The target was a carrier domain-containing protein from Chloroflexota, possibly one domain of it: MPSQIDQPLVEEIQALLADAMKVPIEMVTADLTFGDLPQWDSLGHMEILMRLEEKYGVEVNAETIARLVSIPEILQFLKENEHE

The starting binder was a 125-residue nanobody: DVQLVESGGGSVQAGGSLRLSCAASGKLDDGDVRGWFRQAPGKEREGVAAGSLSSPDTYYADSVKGRFTVSLDNAENTVYLQMNSLKPEDTALYYCAAFQLERVGPYEPELTDYWGQGTQVTVSS

Predicted complex (target, then binder):
């Protein structure tokens, strides 16, 4: 049941990643991680982070570059910072 | 170890141009991201532009698209930011950065990152 409450945000994140990496949405599974696709390399990661910054106000720094490497980590970070 | 040093900042009137430079003191890998960030007074640091030598793609924040161009000079180990049609809203401390994120295990990324101290850009109306 908690995953259903999160599902719209997960879908937003999946769409953002697919657009940033320029891949079909089907390739962006919920368990996708940095390096699983050749398009999610360091440069692709930077575009993803810049889009997360624009859409959700994520600050891009050493912590977020290293942490926000999967959809679960992105989701958890957004939920933590929503309540702060 | 690599050090990054920015230069080219200054004051300019709205509509003007500036070119920022960032020289690296050591060798960066072709796949390392080279980018520009900025922080305006009272705001959080934000990404501006990024690229690498291993890809023809460059990325820009929406607020600077069409006005700013990032370019990389491998021979001089330098990244540039050409800023045209400057607006007062572009006033900020501009940082260059270089980083590479590597997957060193199934669940562990390793970040190598370098950041400059920043160069001030002030755009008056």

The site centred on a helical face of the target bearing Leu43, Met46, Ala62, Ile65 and Ala66, with Phe34 on a nearby loop and acidic residues such as Asp36, Glu47 and Glu54 around it. The nanobody covered this face with its CDR3 loop, helped by Val33 in CDR1, Tyr59 in CDR2 and framework residues including Phe37. Numbering is sequential along each chain and follows no antibody scheme.

All structures and outcomes here were computed, not measured. Each mutant was compared with its parent, the best design up to that point.

## Leu101 to glutamine

With glutamine in place of Leu101 in CDR3, the nanobody was predicted to be a far weaker binder. The leucine had rested against target Phe34 and His45, with a backbone hydrogen bond to target Ser42. The mutant could not be placed reliably, but a polar amide was probably a poor replacement for hydrocarbon against those rings.

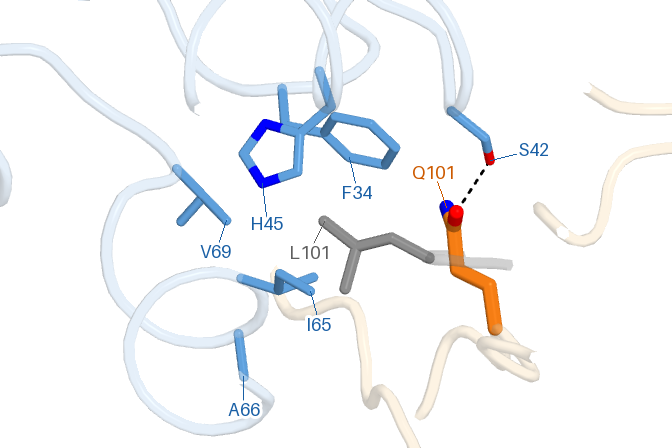
Glutamine (orange) in place of Leu101 (gray), with target Phe34, Ser42, His45 and their neighbours in blue. Only one of the repeated predictions is pictured each time, with dashes for its possible hydrogen bonds; the text goes by what most predictions agree on, which may be fewer bonds.

## Leu101 to lysine

The mutant with lysine in place of Leu101 engaged the target far less strongly than the parent in the prediction. It too lacked a trustworthy pose. Lysine has a long aliphatic stem, but occupying the leucine's place beside target Phe34 would presumably mean stripping water from its charged tip.

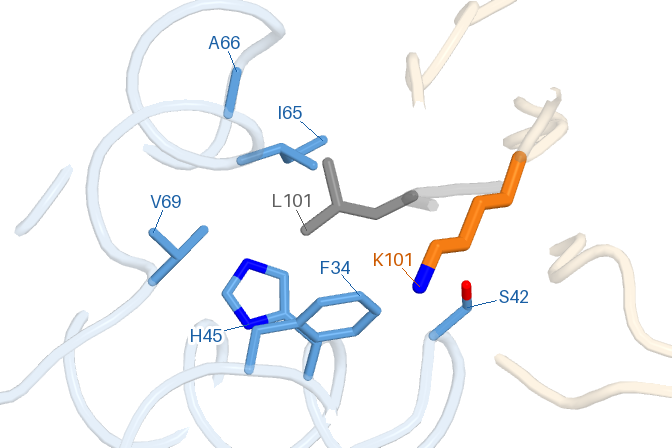
Lysine in place of Leu101, laid onto the parent's pose near target Phe34, Ser42 and His45.

## Asp57 to tryptophan

Predicted binding worsened greatly with tryptophan in place of Asp57 in CDR2. The aspartate had only grazed target Leu43. An indole might have been too bulky for this edge of the interface, although with no dependable model of the mutant complex the cause remained open.

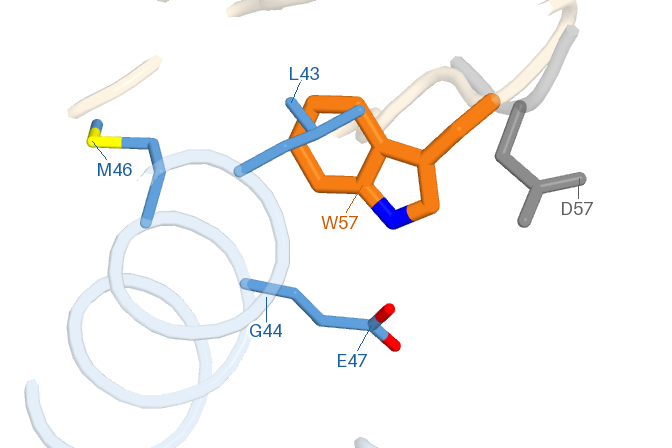
Tryptophan in place of Asp57, overlaid on the parent's pose beside target Leu43, Met46 and Glu47.

## Ser55 to tyrosine

Modelling tyrosine in place of Ser55 gave severely impaired binding. This CDR2 serine also lay at the fringe of target Leu43, and the mutant had no convincing pose. So slight a contact did not explain the loss; perhaps the loop needed a small residue here.

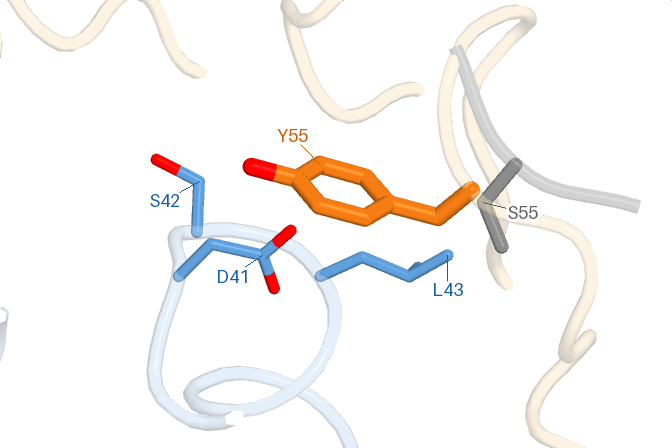
Tyrosine in place of Ser55, laid onto the parent's pose by target Asp41, Ser42 and Leu43.

## Leu111 to isoleucine

Isoleucine in place of Leu111 was predicted to make the nanobody hold less tightly. The CDR3 leucine had lain across target Ala62, Ile65 and Ala66, whereas the mutant's placement was uncertain. Since the two residues are isomers, shape was the likely issue: isoleucine branches closer to the backbone.

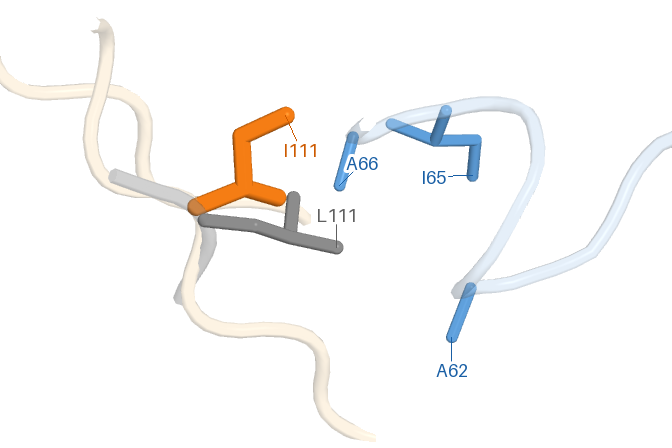
Isoleucine in place of Leu111, with target Ala62, Ile65 and Ala66.

## Asp113 to glutamate

Glutamate in place of Asp113 made a weaker predicted binder than the parent. The aspartate, late in CDR3, had just brushed target Ala62. No reliable pose emerged, but a longer side chain with the same charge would have had little to offer an alanine methyl group.

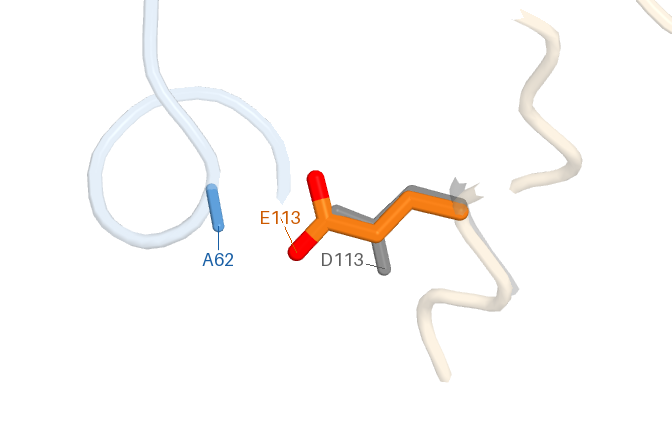
Glutamate in place of Asp113, with target Ala62.

## Ser52 to arginine

With arginine in place of Ser52, the modelled nanobody engaged the target less strongly. This CDR2 serine had made only glancing contact with target Leu43, and the arginine's position could not be established, so the contacts offered no explanation. The starting design remained the parent.

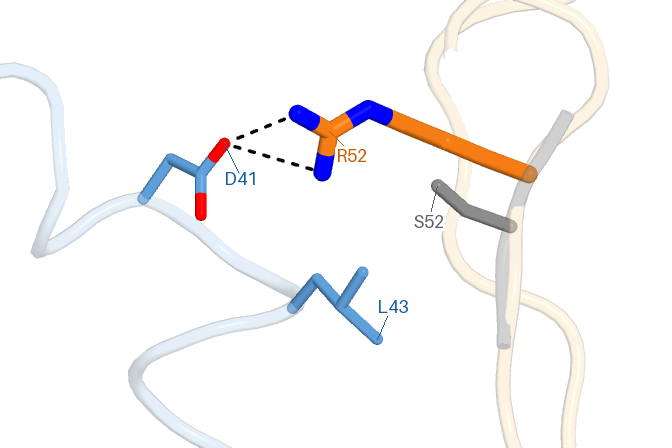
Arginine in place of Ser52, with target Asp41 and Leu43.

## Pro106 to arginine

Computed binding improved with arginine in place of Pro106 in CDR3. The proline had made no consistent contact, whereas the arginine formed a salt bridge with target Asp36 and a hydrogen bond to the backbone of target Asp31. Nearby, binder Arg103 gained a hydrogen bond to the backbone of target Gly35, and binder Tyr107 settled against target Thr33. A long cationic side chain seemed to suit this acidic loop and help secure its own neighbours. This mutant became the parent.

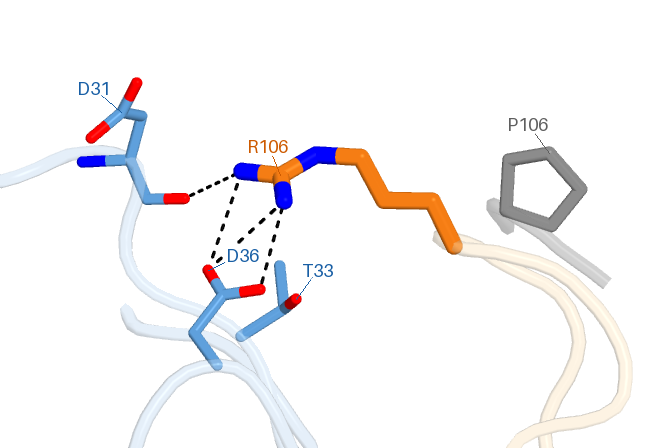
Arginine in place of Pro106, with target Asp31, Thr33 and Asp36.

## Ser52 to arginine alongside Arg106

On the new parent, the calculation for arginine in place of Ser52 showed greatly impaired binding. Where serine had skimmed target Leu43, arginine packed against it and made a salt bridge to target Asp41. However, binder Tyr59 lost target Leu43 and picked up target Met50. The arginine may have crowded its neighbour, at a cost the salt bridge could not repay.

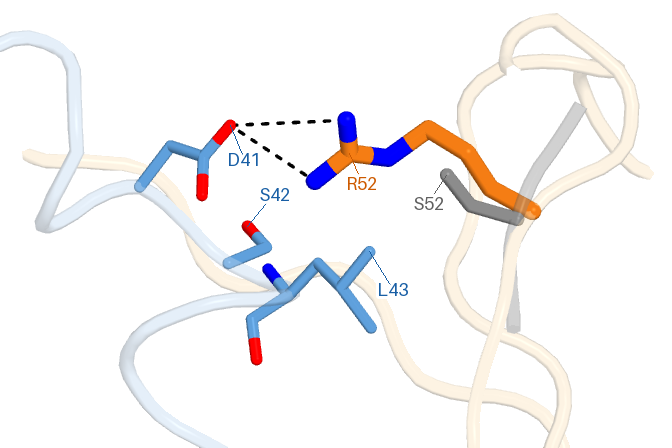
Arginine in place of Ser52, with target Asp41, Ser42 and Leu43.

## Glu102 to tyrosine

Tyrosine in place of Glu102 left the predicted grip about as tight as before. Both side chains at this CDR3 position scarcely reached target Phe34, so the new ring apparently found nothing useful to stack against. The parent kept its glutamate.

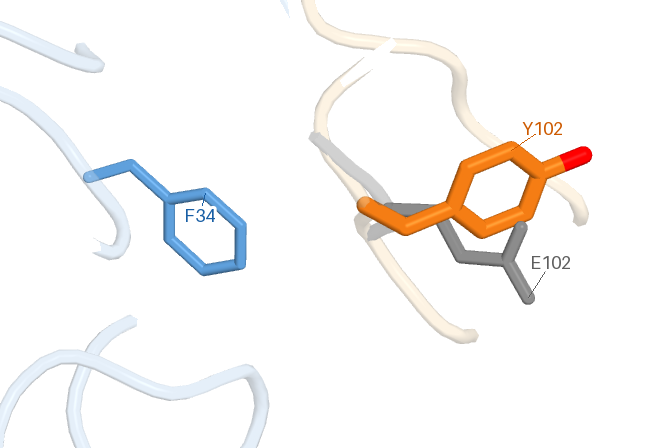
Tyrosine in place of Glu102, with target Phe34.

## Leu111 to tyrosine

The mutant with tyrosine in place of Leu111 was a far weaker binder in the model. Tyrosine met the same target residues, Ala62, Ile65 and Ala66, while binder Glu46 came close to the like charge of target Glu53. Taken with the isoleucine result, this suggested a surface fitted to leucine's shape, where a larger ring could disturb the nanobody's seating.

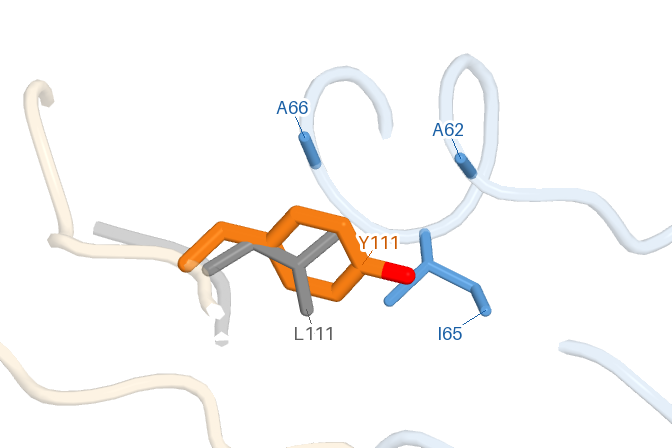
Tyrosine in place of Leu111, with target Ala62, Ile65 and Ala66.

## Tyr59 to isoleucine

With isoleucine in place of Tyr59, the nanobody was predicted to engage more strongly than the parent. The CDR2 tyrosine had packed against target Leu43 and Glu47. Isoleucine added target Met46 and Met50, although its contact with Leu43 was not consistently present. A compact, branched hydrocarbon probably nestled better against the flexible methionines. The substitution was carried forward with Arg106.

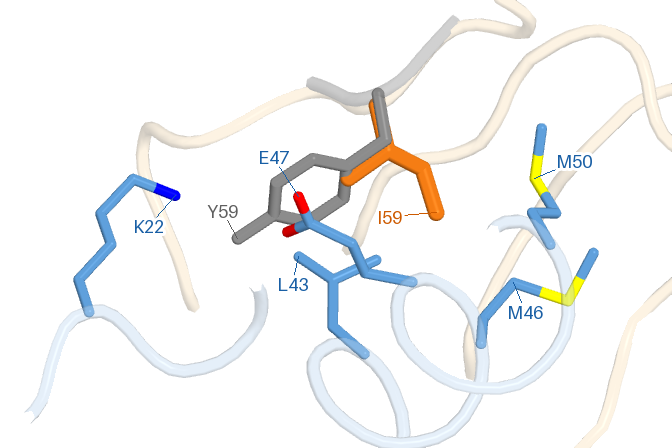
Isoleucine in place of Tyr59, with target Leu43, Met46, Glu47 and Met50.

## Gln100 to threonine

Predicted binding held roughly steady with threonine in place of Gln100 in CDR3. A faint contact with target Ser42 became a hydrogen bond. Such a bond often merely replaces one to water, which may be why it brought no clear gain. Glutamine was retained.

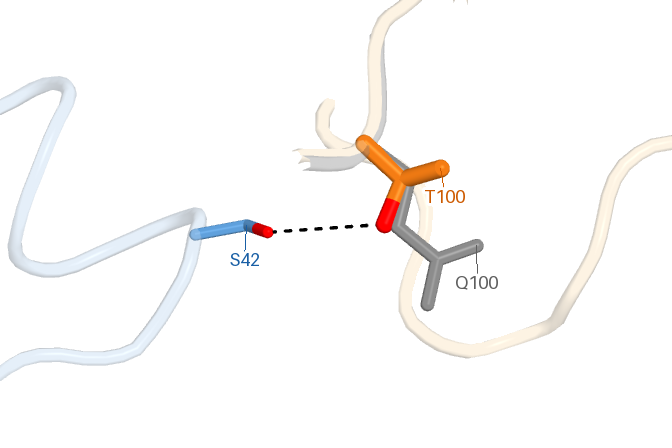
Threonine in place of Gln100, with target Ser42.

## Asp113 to leucine

Modelling leucine in place of Asp113 gave improved binding. Leucine packed against target Ala62, which the aspartate had hardly reached. Since glutamate had done harm here on an earlier parent, the benefit probably came from exchanging a charge for nonpolar surface. Leu113 joined Ile59 and Arg106 in the parent.

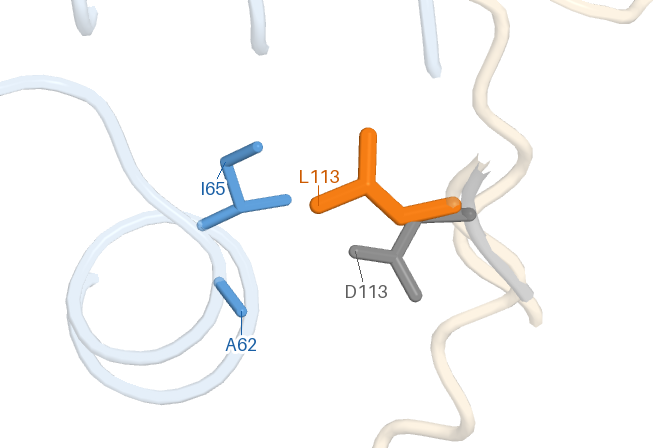
Leucine in place of Asp113, with target Ala62 and Ile65.

## Ser52 to methionine

With methionine in place of Ser52, the nanobody was expected to stick about as well as before. Methionine made fuller contact with target Leu43 than serine had, and binder Ile59 also packed against that leucine. An uncharged, flexible chain seemed easier to accommodate than arginine, but the extra packing brought no clear advantage and serine stayed.

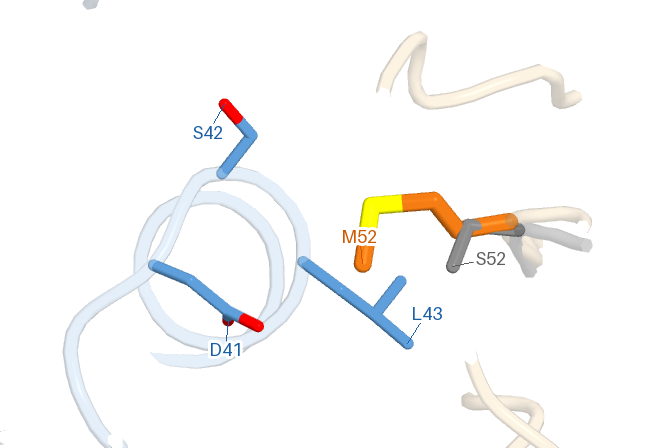
Methionine in place of Ser52, with target Asp41, Ser42 and Leu43.

## Leu101 to tyrosine

Tyrosine in place of Leu101 produced a far weaker predicted binder. It kept the contact with target Phe34 but lost target His45 and the backbone hydrogen bond to target Ser42. Binder Arg103 also lost its bond to target Gly35, and binder Leu111 left target Ala66, although binder Ile59 gained target Leu43. The ring probably unsettled CDR3. Together with glutamine and lysine, it suggested that both leucine's size and its nonpolar character mattered.

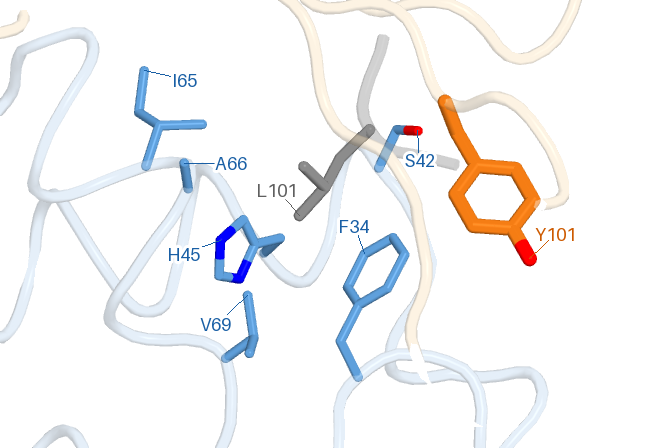
Tyrosine in place of Leu101, with target Phe34, Ser42, His45 and Ala66.

## Phe99 to glutamate

Computed binding worsened with glutamate in place of Phe99 in CDR3. The ring had pressed against target Met46 and Ile65; glutamate only brushed these and target Ser42, and binder Phe37 lost Met46 as well. New contacts from binder Ile59, Leu101 and Arg103 did not compensate, presumably because a carboxylate now lay in an underfilled hydrophobic centre.

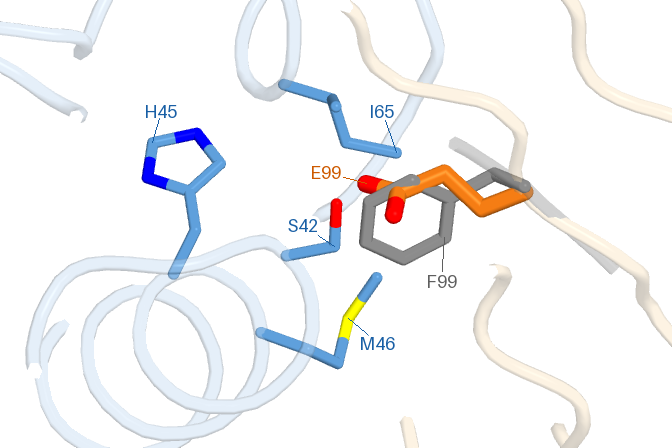
Glutamate in place of Phe99, with target Ser42, His45, Met46 and Ile65.

## Gln100 to asparagine

The mutant with asparagine in place of Gln100 engaged the target less strongly in the prediction. Like threonine, asparagine turned a marginal contact with target Ser42 into a hydrogen bond, and binder Ile59, Leu101 and Val104 gained packing. But binder Arg103 lost its packing against target Phe34 and Gly35 and its hydrogen bond to the Gly35 backbone. That loss, absent with threonine, may explain the difference. The substitution was dropped.

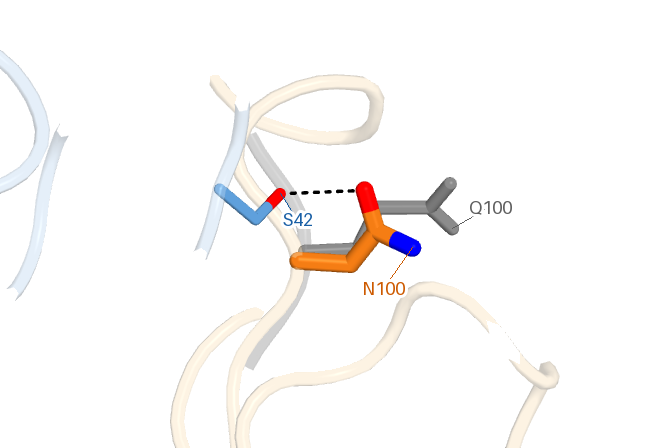
Asparagine in place of Gln100, with target Ser42.

## The resulting design

The best design carried isoleucine in place of Tyr59, arginine in place of Pro106 and leucine in place of Asp113. It was predicted to bind far better than the starting nanobody, with a confidently modelled interface.

Its sequence was: DVQLVESGGGSVQAGGSLRLSCAASGKLDDGDVRGWFRQAPGKEREGVAAGSLSSPDTIYADSVKGRFTVSLDNAENTVYLQMNSLKPEDTALYYCAAFQLERVGRYEPELTLYWGQGTQVTVSS

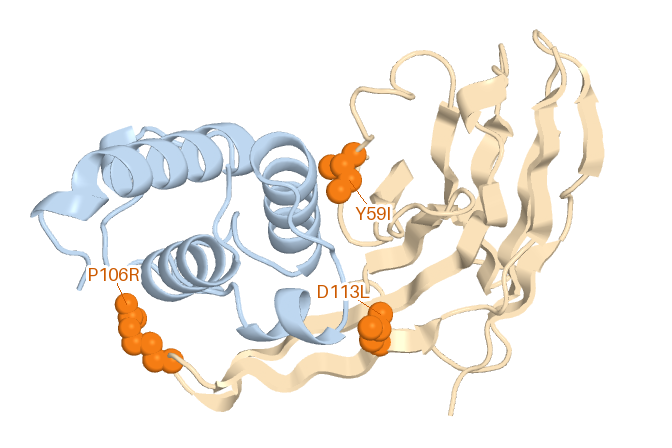
The final complex, with the target pale blue, the binder pale orange and the substituted side chains as orange spheres.

The predictions favoured a closely fitted nonpolar centre. On the binder, this meant aromatic Phe99 against target Met46 and Ile65, Leu101 against target Phe34 and His45, and Leu111 across target Ala62, Ile65 and Ala66. Binder Val33 and Phe37 also covered target Met46 but were never varied. Aliphatic side chains extended this centre, with Ile59 on the target's Met46 and Met50, and Leu113 on its Ala62. Positive charge was favoured opposite the acidic loop, where binder Arg103 and Arg106 shared target Asp36.

The predictions disfavoured charged or polar replacements in the centre, changes of shape at binder Leu101 or Leu111, an acid at position 113, large aromatics at 55 and 57, and arginine at 52. An added hydrogen bond or salt bridge was not enough by itself, particularly when established contacts nearby were lost.